# Minibinder substitutions against a Thioalkalivibrio GIY-YIG protein

A lone tryptophan sits on a strand in the binding site of the target, a GIY-YIG domain-containing protein from Thioalkalivibrio. The site also takes in the target's N-terminal strand and several arginines on helices and loops. The binder is a 72-residue minibinder.

Target sequence: MIVASPQPWYVYLLECRGARVYTGVTPRLEARLAAHRAGRGARFTRMYPPEQLLGAKVFPGHGEALREEQRIKRLPPAEKRRLAATWKRQNDGPEGTLDHEA

Starting binder: QELSYDEARSMLFDSYRDDLKAESPEFVKAIKKAGDELIKKYGSLDKIMEAFEKRYAEIQEEFEKRKKAANQ

The two are predicted to dock like this:
Amino acid sequence: MIVASPQPWYVYLLECRGARVYTGVTPRLEARLAAHRAGRGARFTRMYPPEQLLGAKVFPGHGEALREEQRIKRLPPAEKRRLAATWKRQNDGPEGTLDHEA
Amino acid sequence: QELSYDEARSMLFDSYRDDLKAESPEFVKAIKKAGDELIKKYGSLDKIMEAFEKRYAEIQEEFEKRKKAANQ
């Protein structure tokens, strides 16, 4: 028996070195961003270190977030950036601090 | 909310699909074994995920060291 608290799932977009865009999905946004920044994330973000969080979108559940993540992964980088801009970071949100000074 | 074993497993590994696609079968097997052990050890998805992040990094470092040694 495994208990999960009700919690949102996030799809997020990272700008990485060389103007590359990484698409990810997670229920623990800050922990996942920290792993990427530390070079302990996907091979993509180890090869092309993250430079800023472009945006994150909240989903009520895992399946909905997964479907959106898969759809977004297939978009060209310019469309990913436009999409992230529509998601708008919230100054109060935990995901808004990745791209600030090292 | 209660999760089945398969649901917890899916939630744990789906965040790492990209990570695992580029890795050897041996690495993927080690990661999945570690995840399955944590699911059995903890009754909370939050604790499973927190422990898994640490364990993933440890296994990743182990395999990178093995690759360096094999290339010498």

All structures here are computed, and every effect on binding is a judgement of a modelled interface, not a measurement. Each round makes one substitution in the incumbent, the best binder so far, and only a substitution that improves on it is carried forward.

## Round 1: D to G at position 18

Changing D to G at position 18 presumably makes the binder inferior to the incumbent at binding the target. On helix 1, D18 packs against and hydrogen bonds to target Y22 and forms a salt bridge with target K73, although the like charge of target E69 is close. The variant has no reliable modelled pose. Glycine cannot make those side-chain contacts and may also loosen the helix.

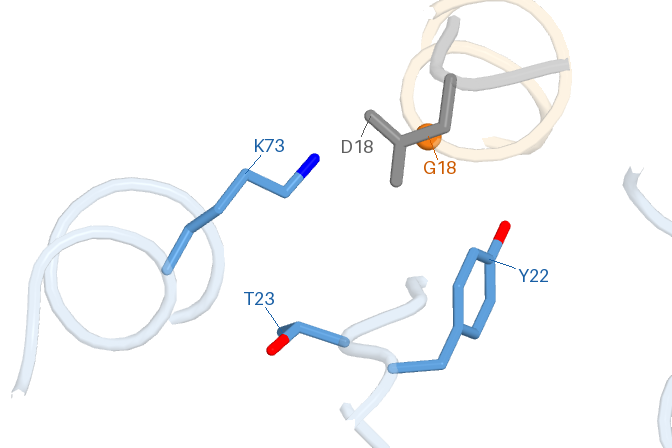
D to G at position 18, with the old side chain in gray, the new residue in orange, and target Y22, T23 and K73 in blue. In every panel, a dashed line is a polar contact in that particular model; some don't hold up in repeat predictions, and the text doesn't count them.

## Round 2: Q to E at position 1

For Q to E at position 1, the computed result is parity with the incumbent. Both residues, at the start of the binder's strand, make a backbone hydrogen bond with target A4, which probably leaves the side chain little to do. Binder L3 gains packing against target I2, but the incumbent stays.

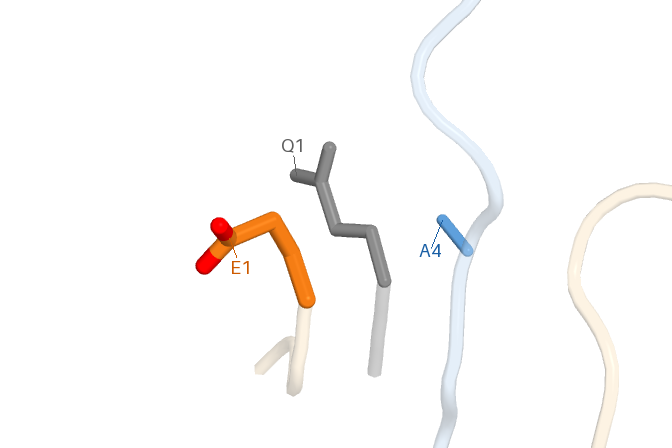
Q to E at position 1, beside target A4.

## Round 3: D to F at position 19

With D to F at position 19 in place, predicted binding is far weaker than for the incumbent. D19, on helix 1, forms a salt bridge with target R32 and rests against target A42. The variant cannot be placed on the target with confidence. A neutral ring cannot replace the salt bridge and may be too bulky here.

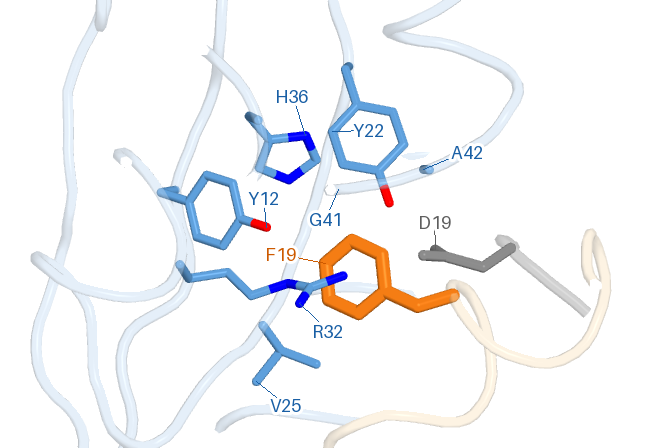
D to F at position 19, among target Y12, Y22, V25, R32, H36, G41 and A42.

## Round 4: Q to E at position 60

For the binder carrying Q to E at position 60, modelled association is disfavored relative to the incumbent. Q60, on helix 3, lies against target R46, whereas E60 only grazes target R40. An acid might seem suited to these arginines, but it apparently gives up packing without gaining a salt bridge.

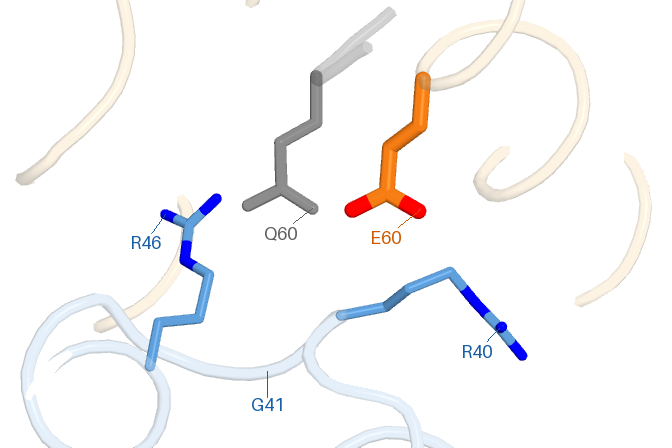
Q to E at position 60, with target R40, G41 and R46.

## Round 5: D to R at position 18

The interaction with the target is predicted to suffer from D to R at position 18. No dependable pose emerges to compare with the aspartate's hold on target Y22 and K73. Arginine could in principle pair with target E69, but its length and its repulsion of target K73 may outweigh that.

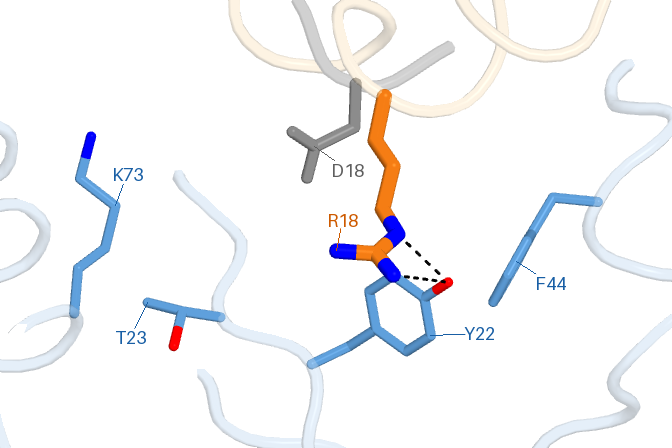
D to R at position 18, with target Y22, T23, F44 and K73.

## Round 6: E to Y at position 23

As a partner for the target, the binder with E to Y at position 23 is expected to be inferior to the incumbent. E23, in the loop after helix 1, forms a salt bridge with target R46. The variant's placement is uncertain, but losing that charge pair is a plausible cause.

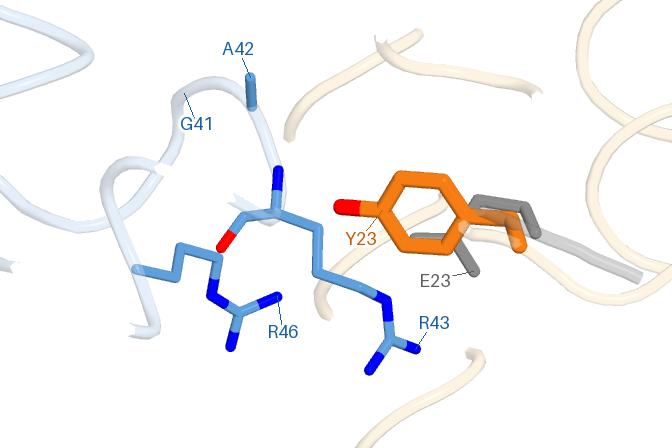
E to Y at position 23, near target G41, A42, R43 and R46.

## Round 7: D to S at position 46

Computed binding for D to S at position 46 comes out level with the incumbent. D46, on helix 3, only brushes target S5 and Q7, and serine makes no lasting contact, so the position appears peripheral. Binder S15 also loses its hydrogen bond to the backbone of target V25, at no evident cost.

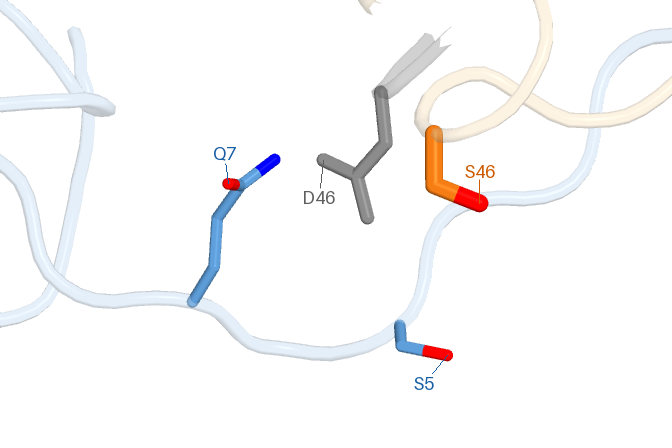
D to S at position 46, near target S5 and Q7.

## Round 8: S to E at position 10

With S to E at position 10, binding is predicted to be weaker than for the incumbent. S10, on helix 1, makes only glancing contact with target H62, and the variant yields no trustworthy pose. The contacts do not explain the loss.

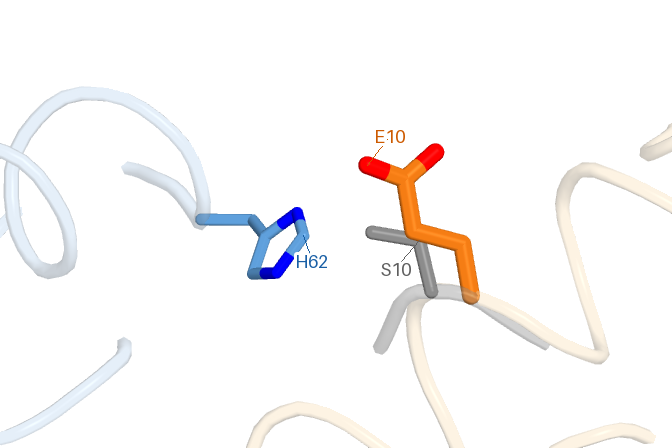
S to E at position 10, beside target H62.

## Round 9: L to T at position 3

For the binder carrying L to T at position 3, modelled association is on par with the incumbent. Threonine keeps this strand residue's backbone hydrogen bond with target I2 and its packing against target A4, and adds packing against target I2. Its branched side chain suits strands, which may help it stand in for leucine. The incumbent retains L3.

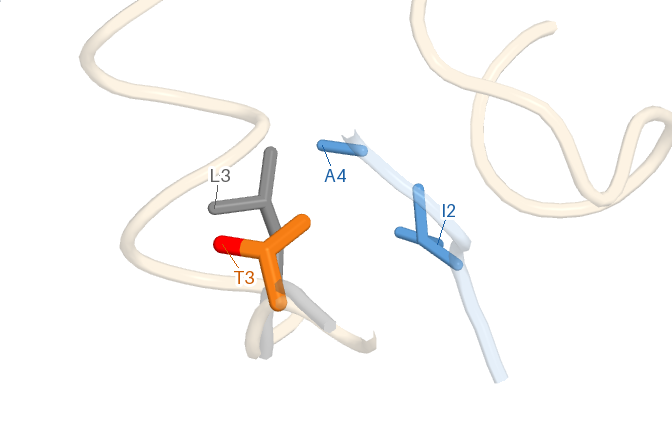
L to T at position 3, with target I2 and A4.

## Round 10: S to T at position 15

The predicted interaction is essentially unaffected by S to T at position 15. On helix 1, S15 hydrogen bonds to the backbone of target V25. T15 instead packs against target T26 and R32 and makes a backbone hydrogen bond to that arginine. The exchange seems to be roughly even, and it is not carried forward.

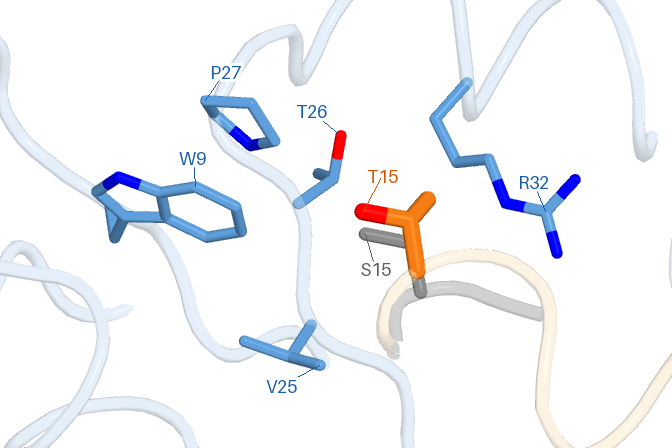
S to T at position 15, among target W9, V25, T26, P27 and R32.

## Round 11: A to Q at position 8

Changing A to Q at position 8 is predicted to make the binder far inferior to the incumbent. The methyl group of A8, on helix 1, sits against target I2. The variant has no well-defined pose, and a long polar side chain may simply not fit this close nonpolar contact.

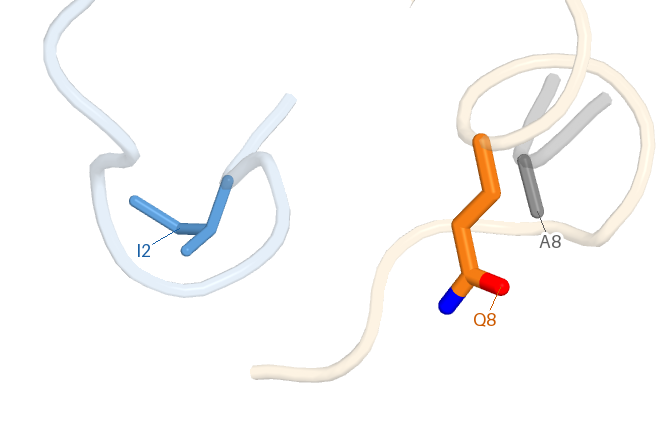
A to Q at position 8, beside target I2.

## Round 12: A to S at position 8

For A to S at position 8, the computed result is a loss relative to the incumbent. Serine scarcely reaches target I2, where alanine packs, although binder I48 now meets that residue. The milder penalty than with glutamine suggests that polarity costs something here and extra size costs more.

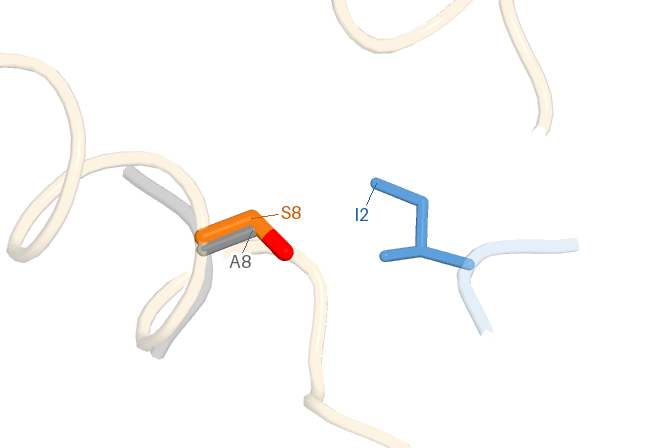
A to S at position 8, beside target I2.

## Round 13: D to L at position 19

With D to L at position 19 in place, expected binding is weaker than for the incumbent. Leucine lies against target G41 and A42, but the salt bridge to target R32 is gone, as is the hydrogen bond from binder S15 to target V25. Together with the phenylalanine result, this suggests that nonpolar packing does not make up for the charge.

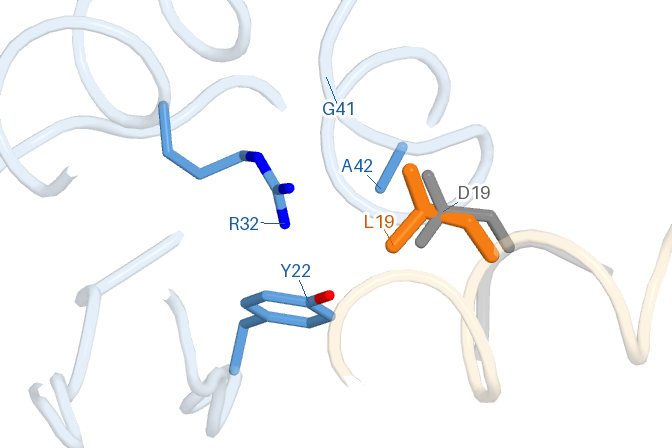
D to L at position 19, with target Y22, R32, G41 and A42.

## Round 14: S to I at position 15

For the binder carrying S to I at position 15, modelled association is favored over the incumbent. Like threonine, isoleucine trades the bond to target V25 for packing against target T26 and R32 and a backbone hydrogen bond to the latter. It also reaches target W9 and P27, and this wider nonpolar contact probably makes the difference. The variant becomes the incumbent.

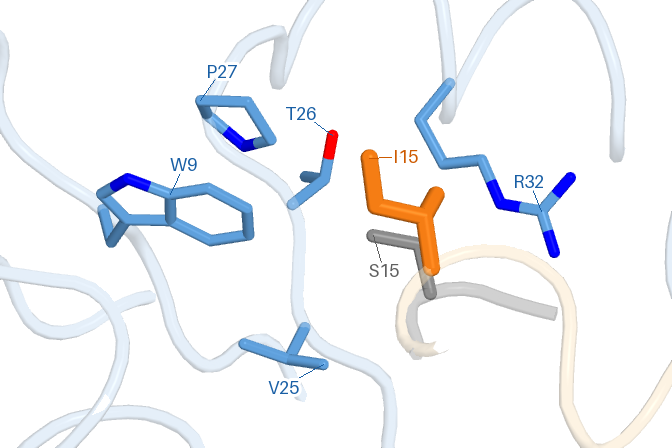
S to I at position 15, among target W9, V25, T26, P27 and R32.

## Round 15: M to W at position 49

The computed interaction suffers with M to W at position 49. In the incumbent, M49 on helix 3 contacts target W9, P27 and R28, and tryptophan does the same. Elsewhere, binder I15 loses contact with target T26, binder D19 with target G41, and binder E53 its salt bridge to target R28. The rigid ring may displace its surroundings where flexible methionine adapts.

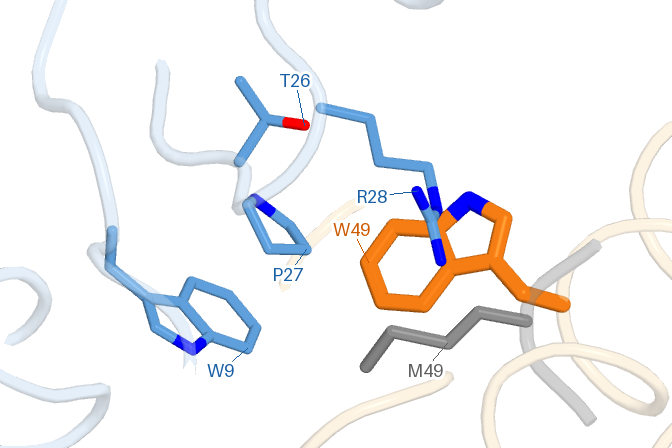
M to W at position 49, with target W9, T26, P27 and R28.

## Round 16: Q to F at position 60

Changing Q to F at position 60 is expected to make the binder superior to the incumbent. Q60 at this stage packs against target R40, while F60 meets both target R40 and R46, and binder A57 gains contact with target R40. An aromatic face can lie along arginine side chains, which may explain why it does better than glutamate. This substitution joins I15 in the incumbent.

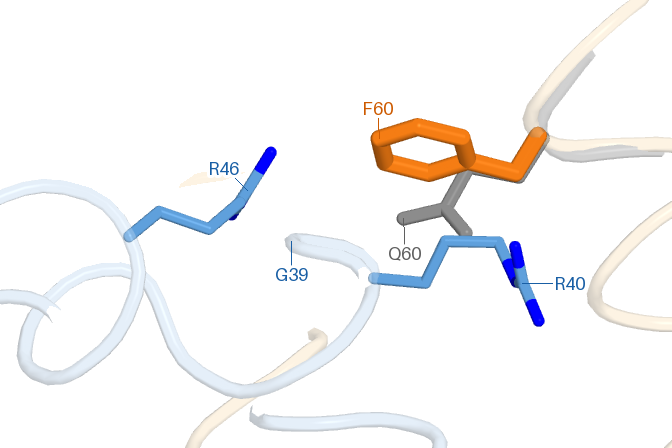
Q to F at position 60, with target G39, R40 and R46.

## Round 17: A to D at position 22

Predicted binding for A to D at position 22 shows a gain over the incumbent. Both residues pack against target R43 from the loop after helix 1, and no salt bridge appears, so the contacts alone do not explain it. General attraction to an arginine-rich surface may contribute. D22 is carried forward with I15 and F60.

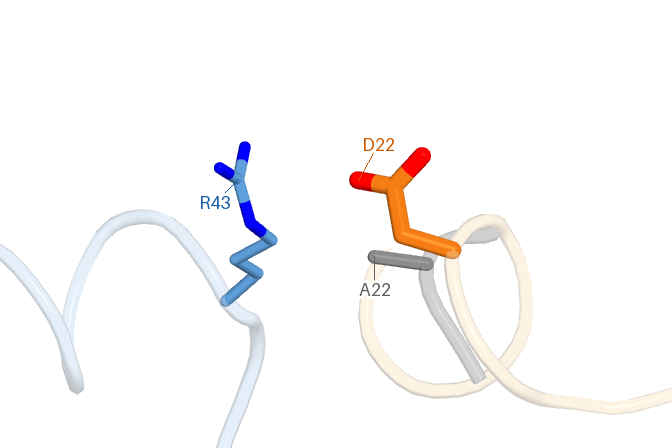
A to D at position 22, beside target R43.

## Round 18: L to W at position 3

With L to W at position 3 in place, modelled binding is far weaker than for the incumbent. The strand keeps its hydrogen bond with target I2 and its packing against target A4, and binder I39 and I48 gain contact with target I2. However, binder I15 stops packing against target R32, binder M49 leaves target W9, and binder E61 loses its salt bridge to target R40. The large ring may shift how the whole binder sits.

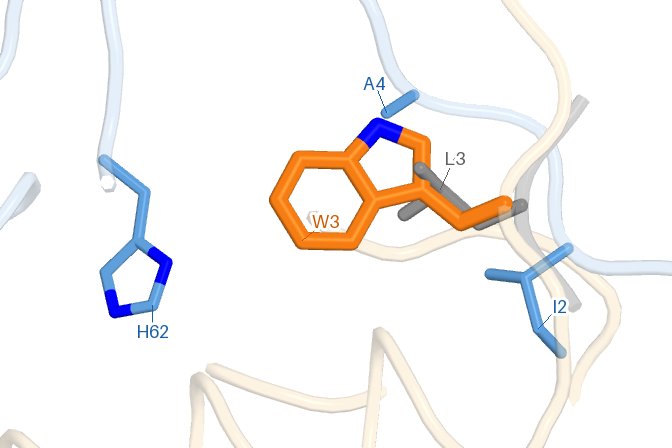
L to W at position 3, with target I2, A4 and H62.

## The best design

The best design carries S to I at position 15, A to D at position 22 and Q to F at position 60. Its interface is modelled with confidence, and its predicted binding is far better than that of the starting binder.

Final binder: QELSYDEARSMLFDIYRDDLKDESPEFVKAIKKAGDELIKKYGSLDKIMEAFEKRYAEIFEEFEKRKKAANQ

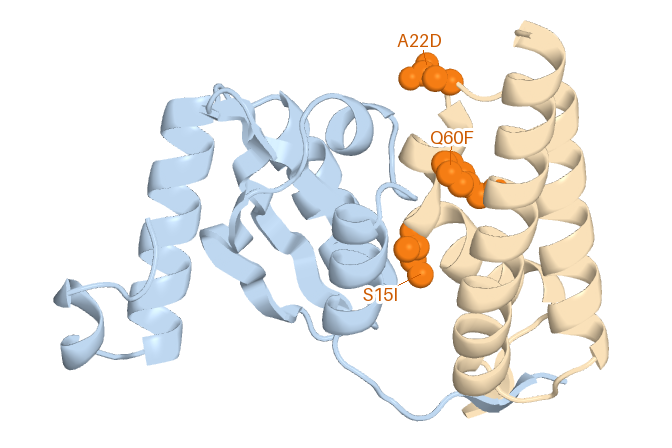
The whole final complex, with the target in pale blue, the binder in pale orange and the side chains that differ from the start as orange spheres.

## What this target wants from a binder

The predictions favor acids facing the target's basic residues: binder D18 with target K73 and Y22, D19 with target R32, D22 beside target R43, and E23 with target R46. Position 60 differs, preferring an aromatic ring to an acid against target R40 and R46.

They also favor nonpolar side chains of fitting size: isoleucine at binder position 15 and methionine at 49 against target W9 and P27, and alanine at 8 against target I2. Binder positions 1, 3, 43 and 45 hold the target's N-terminal strand through backbone hydrogen bonds, with glutamate tolerated at 1 and threonine at 3.

The predictions argue against removing the binder's acids at 18, 19 or 23, placing polar side chains at 8, introducing glutamate at 10 or 60, and fitting tryptophan into 3 or 49, where local contacts survive while others are lost.